# Shaping a helical minibinder against a Streptomyces oxidase family protein

The starting design is an 83-residue minibinder that lays its first helix across the strands of its target, a pyridoxamine 5'-phosphate oxidase family protein from Streptomyces. Its second helix adds support from the side.

Target sequence: MFQNDAFRALDRQECMRLLAKVPVGRVVYTRQALPAVLPVNFSLDADASVLLCTSPGSDLVRAIDGVVIAFEADEFDAASRSGWSVVVTGRATEVTDPAEHERLLQSGPSSWMPLRDAVFVRIESEMVTGRELRGTPGAR

Starting binder: GKKPLTPEEQDLWDKGILILRAGYERMERFAKVLGPDKVSEQDLLDFAYEDLMEFPEVAEFLRKNSPEQKKAIDAFLERRKKR

Structure prediction before any mutation:
Amino acid sequence: MFQNDAFRALDRQECMRLLAKVPVGRVVYTRQALPAVLPVNFSLDADASVLLCTSPGSDLVRAIDGVVIAFEADEFDAASRSGWSVVVTGRATEVTDPAEHERLLQSGPSSWMPLRDAVFVRIESEMVTGRELRGTPGAR
Amino acid sequence: GKKPLTPEEQDLWDKGILILRAGYERMERFAKVLGPDKVSEQDLLDFAYEDLMEFPEVAEFLRKNSPEQKKAIDAFLERRKKR
Repeated sequence: MFQNDAFRALDRQECMRLLAKVPVGRVVYTRQALPAVLPVNFSLDADASVLLCTSPGSDLVRAIDGVVIAFEADEFDAASRSGWSVVVTGRATEVTDPAEHERLLQSGPSSWMPLRDAVFVRIESEMVTGRELRGTPGAR
Repeated sequence: GKKPLTPEEQDLWDKGILILRAGYERMERFAKVLGPDKVSEQDLLDFAYEDLMEFPEVAEFLRKNSPEQKKAIDAFLERRKKR
């Protein structure tokens, strides 16, 4: 039987610190009856909201704009059997204000490939949960 | 049948379902790191419901508005007492 003490629950500050360490996460949503786990580039904004970057005309934006969604990011090390995972759940809204869009073009998240008309989505960090698996070096 | 949820109620429902789904799926990834024989399906579900309990208003909404979630939440709470 699995023992729960291998996984430490993380508080909000720990979760936000960990999210800042990785540039890619995944969107989880339910509204389309699709088991869609879609990888996306992201960054945190100053208010701890999650900013996603995607392409124009993406089905993702149409699916999530104005809807509550979950976003998950993680980092695992198989050798040490350690890692963490953070889930942010909140309302997603396309960034349509021209001044904000321009700011994000210059300093926000980017994809591995430059996009002429990048689209940004903001997820409010309304609910945040995280867990950490503490490793034992070299153990198997 | 049933009366449609208001927009605010729909948000609570979506939050609860998303917490459970994302929580379950993250624990599946942890299970791959540990080895699949170390983590049972019931363990994955229990972690998801533990995450849900961090948000009592959302958990209560699911429990009140879904017989299936009421059964699952009540069973989870009973298992947690025995741990």

Binder L18 rests among target V28, A70 and T89, while binder F30 sits among target F7, F76, W84 and L133. Every structure and outcome here comes from a computer prediction, and none from an experiment. Each mutant is built on and compared with the reference, the best design up to that point.

## The rim and the first helix

What does D to F at position 43 do? Predicted binding is essentially unchanged, so the reference stays. Binder D43 has no lasting contact, whereas the phenylalanine reaches target F2, Q3 and F7. Covering more of the target's N-terminal segment evidently need not help.

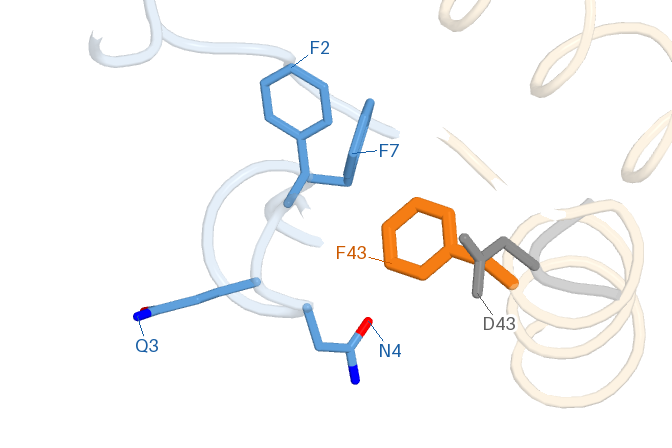
D to F at position 43 beside target F2, Q3 and F7, with the old side chain gray, the new one orange and target residues blue. These views use one predicted model apiece and draw its polar contacts as dashes; the text follows the consensus of the predictions, so the two can differ.

What follows from Q to R at position 10, K to Q at 15, E to Y at 25 and L to K at 34? This mutant comes out behind in the prediction and is dropped. Binder Q15 loses the salt bridge to target E126, and K34 trades packing on target F2, F7 and L133 for a backbone hydrogen bond to target R81. Binder Y25 gains packing on target R26 and V37, while R10 makes no stable contact. Either loss could matter, but their effects cannot be separated.

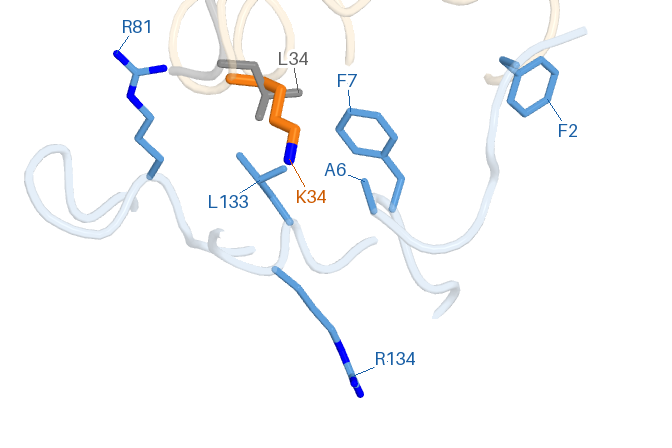
L to K at position 34, near target F2, F7, R81 and L133.

How does D to N at position 11 fare? It is predicted to impair binding, and the aspartate stays. Asparagine still touches target V68 but cannot form the salt bridge to target R91. Since the side chains are so similar in shape, charge is the likely difference.

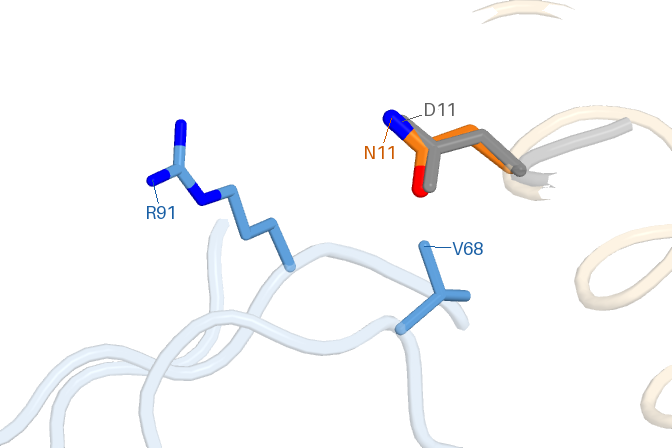
D to N at position 11, with target V68 and R91.

What about R to L at position 21? The modelled interface deteriorates sharply, and the mutant is set aside. Leucine keeps target V28 and adds P35, but gives up the hydrogen bond to the backbone of target Y29, and binder D11 leaves target V68. In this setting, the new packing seems not to repay those losses.

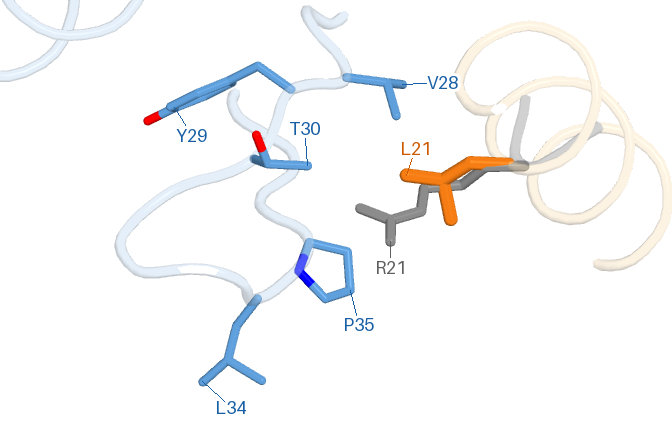
R to L at position 21, with target V28, Y29 and P35.

And I to Y at position 19? The mutation is computed to be unfavorable and is not kept. Isoleucine touches target M127, and tyrosine extends to V87 and T129, hydrogen bonding with the latter. Meanwhile, binder R26 loses hydrogen bonds to target T129 and the S85 backbone, so the larger ring may gain its contacts at a neighbor's expense.

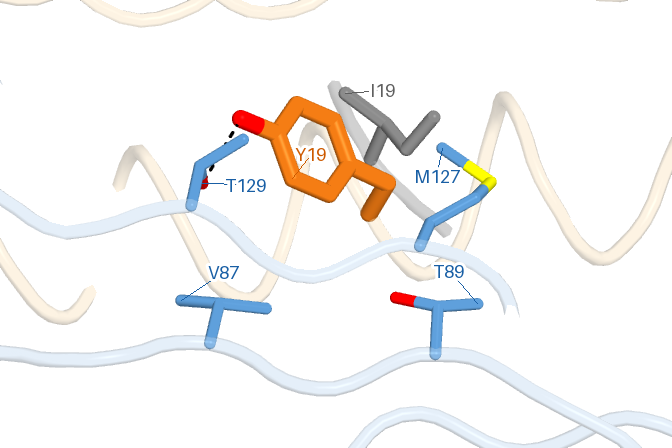
I to Y at position 19, with target V87, M127 and T129.

## The center of the sheet

What happens with K to W at position 15, R to L at 26, M to N at 27 and E to L at 54? The mutant falls far behind in the prediction, with no reliable placement on the target. In the reference, which stands, binder K15 pairs with target E126, R26 bonds to target S85 and T129, and M27 touches target F7; binder E54 only grazes the surface. Reversing so much polar and nonpolar character plausibly spoils the match, though no single mutation can be blamed.

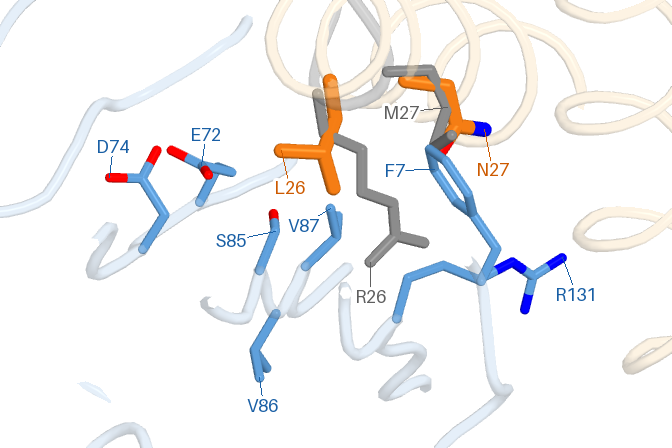
R to L at position 26 and M to N at 27, near target F7, S85 and V87.

How about R to F at position 26, D to G at 43, E to D at 50 and F to L at 55? Together they are expected to reduce affinity greatly and are discarded. The binding arrangement becomes uncertain, leaving only inference. A phenyl ring cannot supply binder R26's hydrogen bonds, leucine offers less surface than binder F55 presents to target M127 and T129, and glycine can loosen a helix.

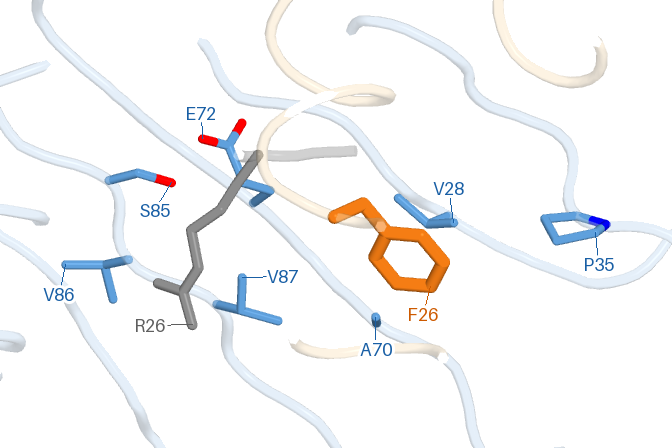
R to F at position 26, near target E72, S85 and V87.

What comes of K to Y at position 15, L to V at 18, R to K at 26 and L to Y at 34? This set is also computed to be strongly unfavorable, and the reference remains. No trustworthy complex emerges to show why. Valine may underfill binder L18's site, and lysine keeps arginine's charge without its broad hydrogen-bonding head, but the tyrosines could equally be responsible.

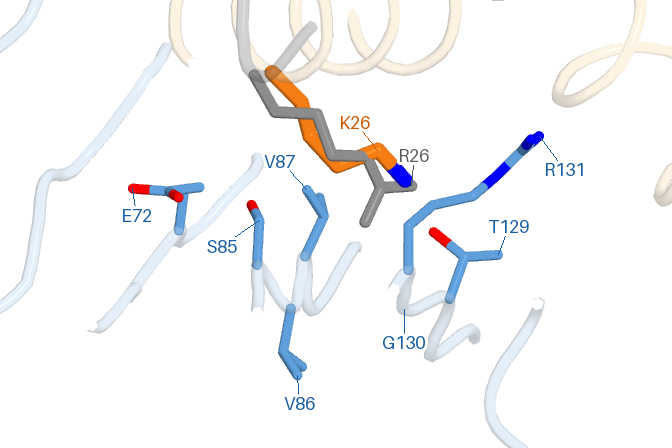
R to K at position 26, near target S85, T129 and R131.

## The aromatic pocket and hydrophobic patches

What is the effect of F to Y at position 30? It is predicted to impair binding severely, so phenylalanine stays. Tyrosine retains target F7, F76 and L133 but loses W84, S85 and R131. The pocket probably has little room for a hydroxyl, which is also costly to bury without a partner.

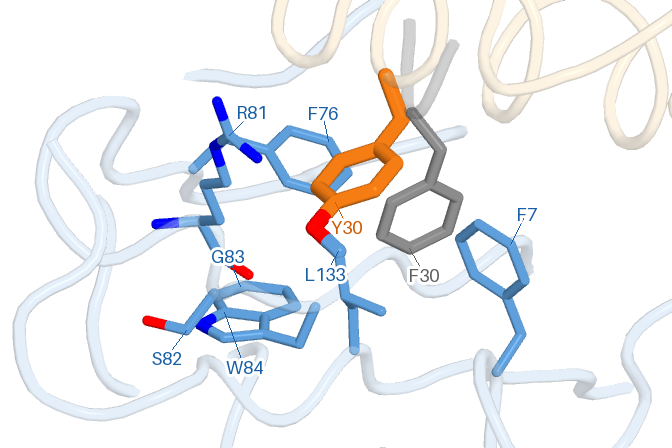
F to Y at position 30, with target F7, F76, W84 and L133.

Where does E to R at position 50 lead? The mutant comes out far behind in the prediction and is abandoned, with no dependable bound structure. Binder E50 only brushes target R131, so lost contacts hardly explain this. Repulsion between the new arginine and target R131 is one possibility.

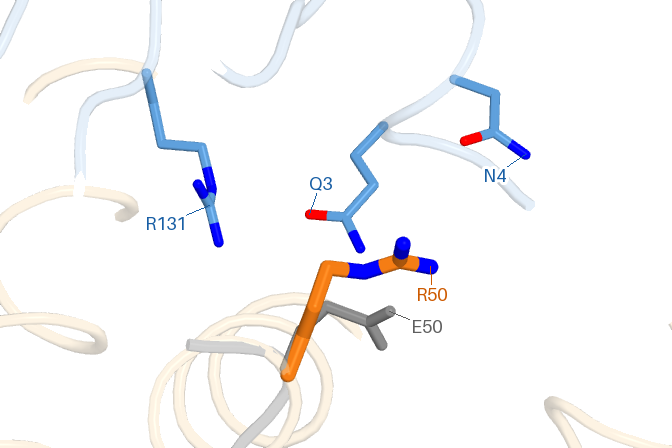
E to R at position 50, near target N4 and R131.

What does L to M at position 18 bring? The modelled interface improves, and this mutant becomes the reference. Methionine holds target V28, I69, A70 and T89, though it lets go of Y29, T30 and V68. Nearby, binder I19 gains target T89 and binder R21 bonds to target T30. The flexible, unbranched side chain may let the helix settle more comfortably.

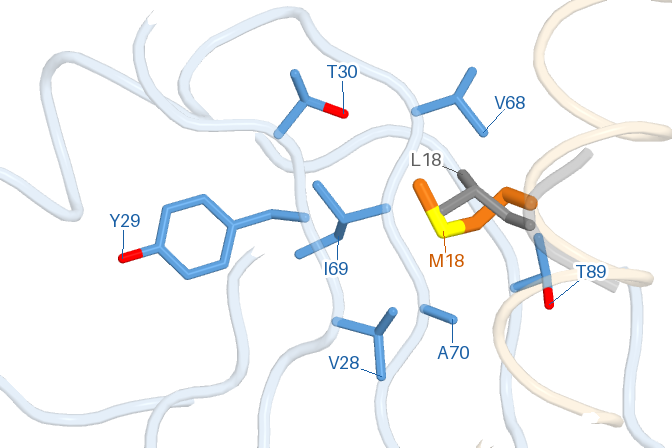
L to M at position 18, with target V28, I69, A70 and T89.

And F to R at position 30? Affinity is expected to drop steeply, and the mutation is rejected. The prediction finds no convincing way to seat this binder, which now offers a charge to the pocket lined by target F7, F76 and L133. As with tyrosine, the site appears intolerant of a polar group.

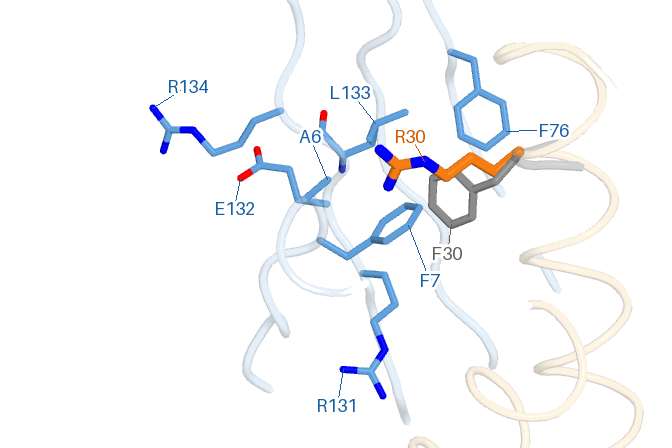
F to R at position 30, overlaid on the earlier design's pose, near target F7, F76 and L133.

What results from R to Q at position 26, L to I at 34, M to A at 53 and N to L at 65? The prediction is about level, leaving the reference in place. Binder Q26 hydrogen bonds to target S85 and its backbone, giving up the bond to T129 but removing a positive charge near target R131. Binder I34 keeps target F2 and L133, and positions 53 and 65 remain without stable contacts. Gains and losses may cancel.

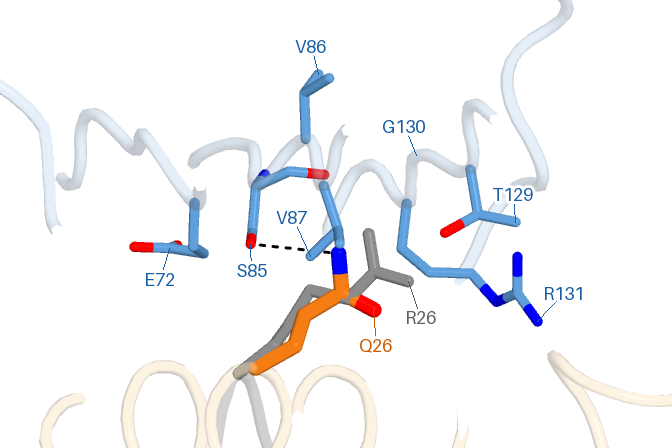
R to Q at position 26, with target S85, V87, T129 and R131.

How does K to M at position 38 turn out? Computed binding hardly changes, and the lysine stays. This binder loop residue exchanges a backbone hydrogen bond with target F2 for packing against it, apparently an even trade.

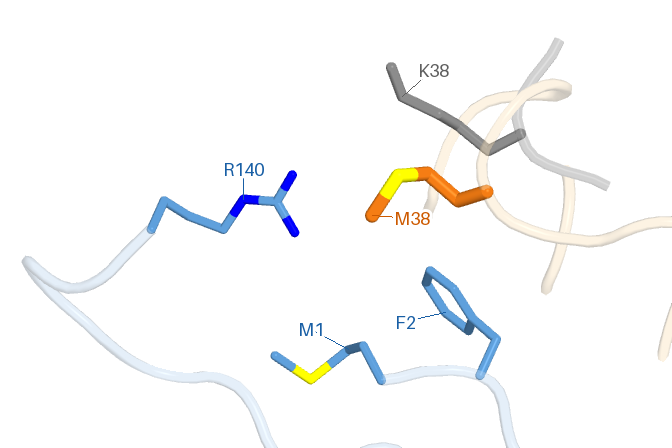
K to M at position 38, beside target M1 and F2.

What about L to I at position 34 alone? It is predicted to improve binding and enters the reference. The current leucine touches target F2 and L133, and isoleucine adds F7, suggesting that its branched shape fits better. The previous mutant containing it only broke even, so its companions there may have masked the benefit.

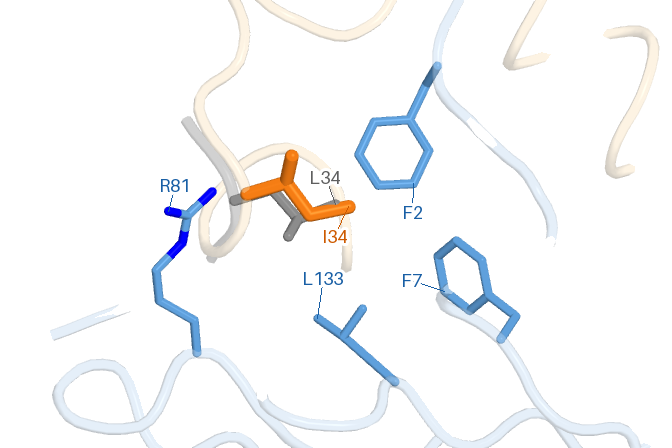
L to I at position 34, with target F2, F7 and L133.

## Around the target's V28 and R131

What happens with R to L at position 21, E to V at 25, R to Q at 26 and D to Q at 51? The combination is expected to enhance affinity and becomes the reference. Binder L21 loses arginine's hydrogen bonds but keeps target V28 and P35, and binder V25 joins it on V28. Binder Q26 bonds to target S85, while Q51 replaces a salt bridge to target R131 with a hydrogen bond and packing.

Leucine at 21 was strongly unfavorable alone in the prediction, so context seems to matter. It may benefit from a hydrophobic neighbor one helical turn away, although no individual mutation can take the credit.

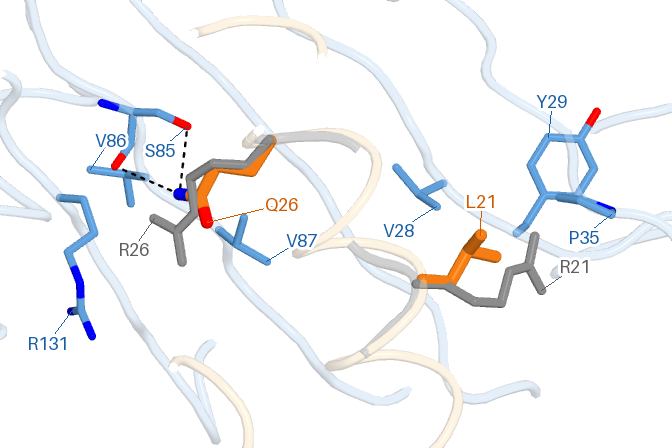
R to Q at position 26 and R to L at 21, with target V28, P35, S85 and V87.

What does F to L at position 47 do? The modelled interface deteriorates, so the reference is retained. Leucine keeps target R131 but no longer reaches F7, and binder M27 also loses target F2 and F7. The larger ring probably helps hold this hydrophobic cluster together.

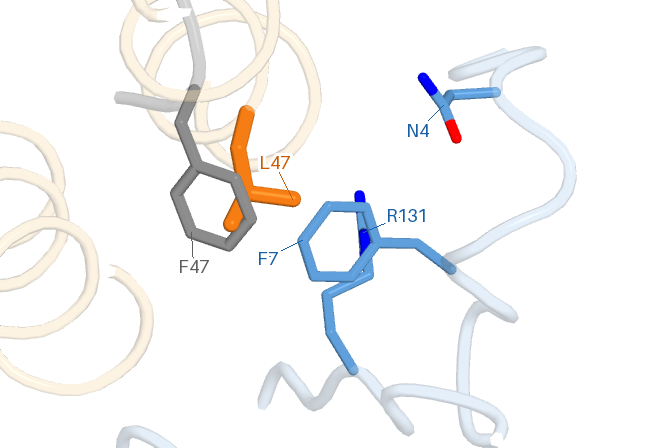
F to L at position 47, with target N4, F7 and R131.

## What the target wants

The best design carries M18, L21, V25, Q26, I34 and Q51. It comes out far ahead of the start in the prediction, with a confidently modelled interface.

Final binder: GKKPLTPEEQDLWDKGIMILLAGYVQMERFAKVIGPDKVSEQDLLDFAYEQLMEFPEVAEFLRKNSPEQKKAIDAFLERRKKR

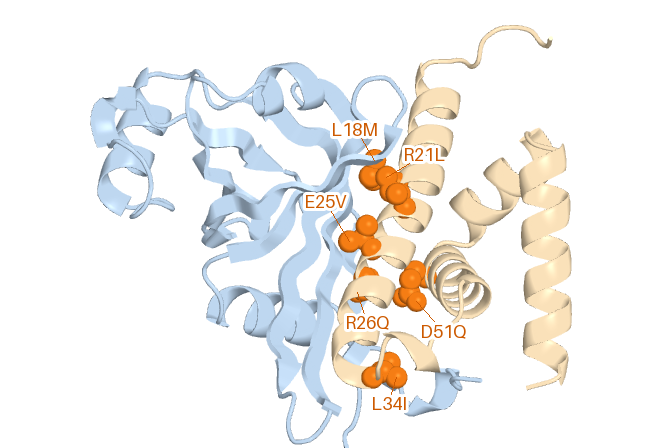
The final complex, with the target pale blue, the binder pale orange and side chains that differ from the start shown as orange spheres.

The predictions favor hydrophobic anchors of the right shape: methionine at binder position 18 against target V28, A70 and T89, and phenylalanine at 30, isoleucine at 34 and phenylalanine at 47 around the cluster formed by target F2, F7, F76 and L133. They also favor an acidic residue at 11 facing target R91. Leucine at 21, valine at 25 and glutamines at 26 and 51 are supported only as a group, with binder Q26 hydrogen bonding to target S85.

They disfavor polar groups at binder position 30, tyrosine at 19, arginine at 50, a smaller side chain at 47, and leucine at 21 introduced alone into the starting design. Extra hydrophobic contact from positions 38 or 43 brings no clear predicted gain.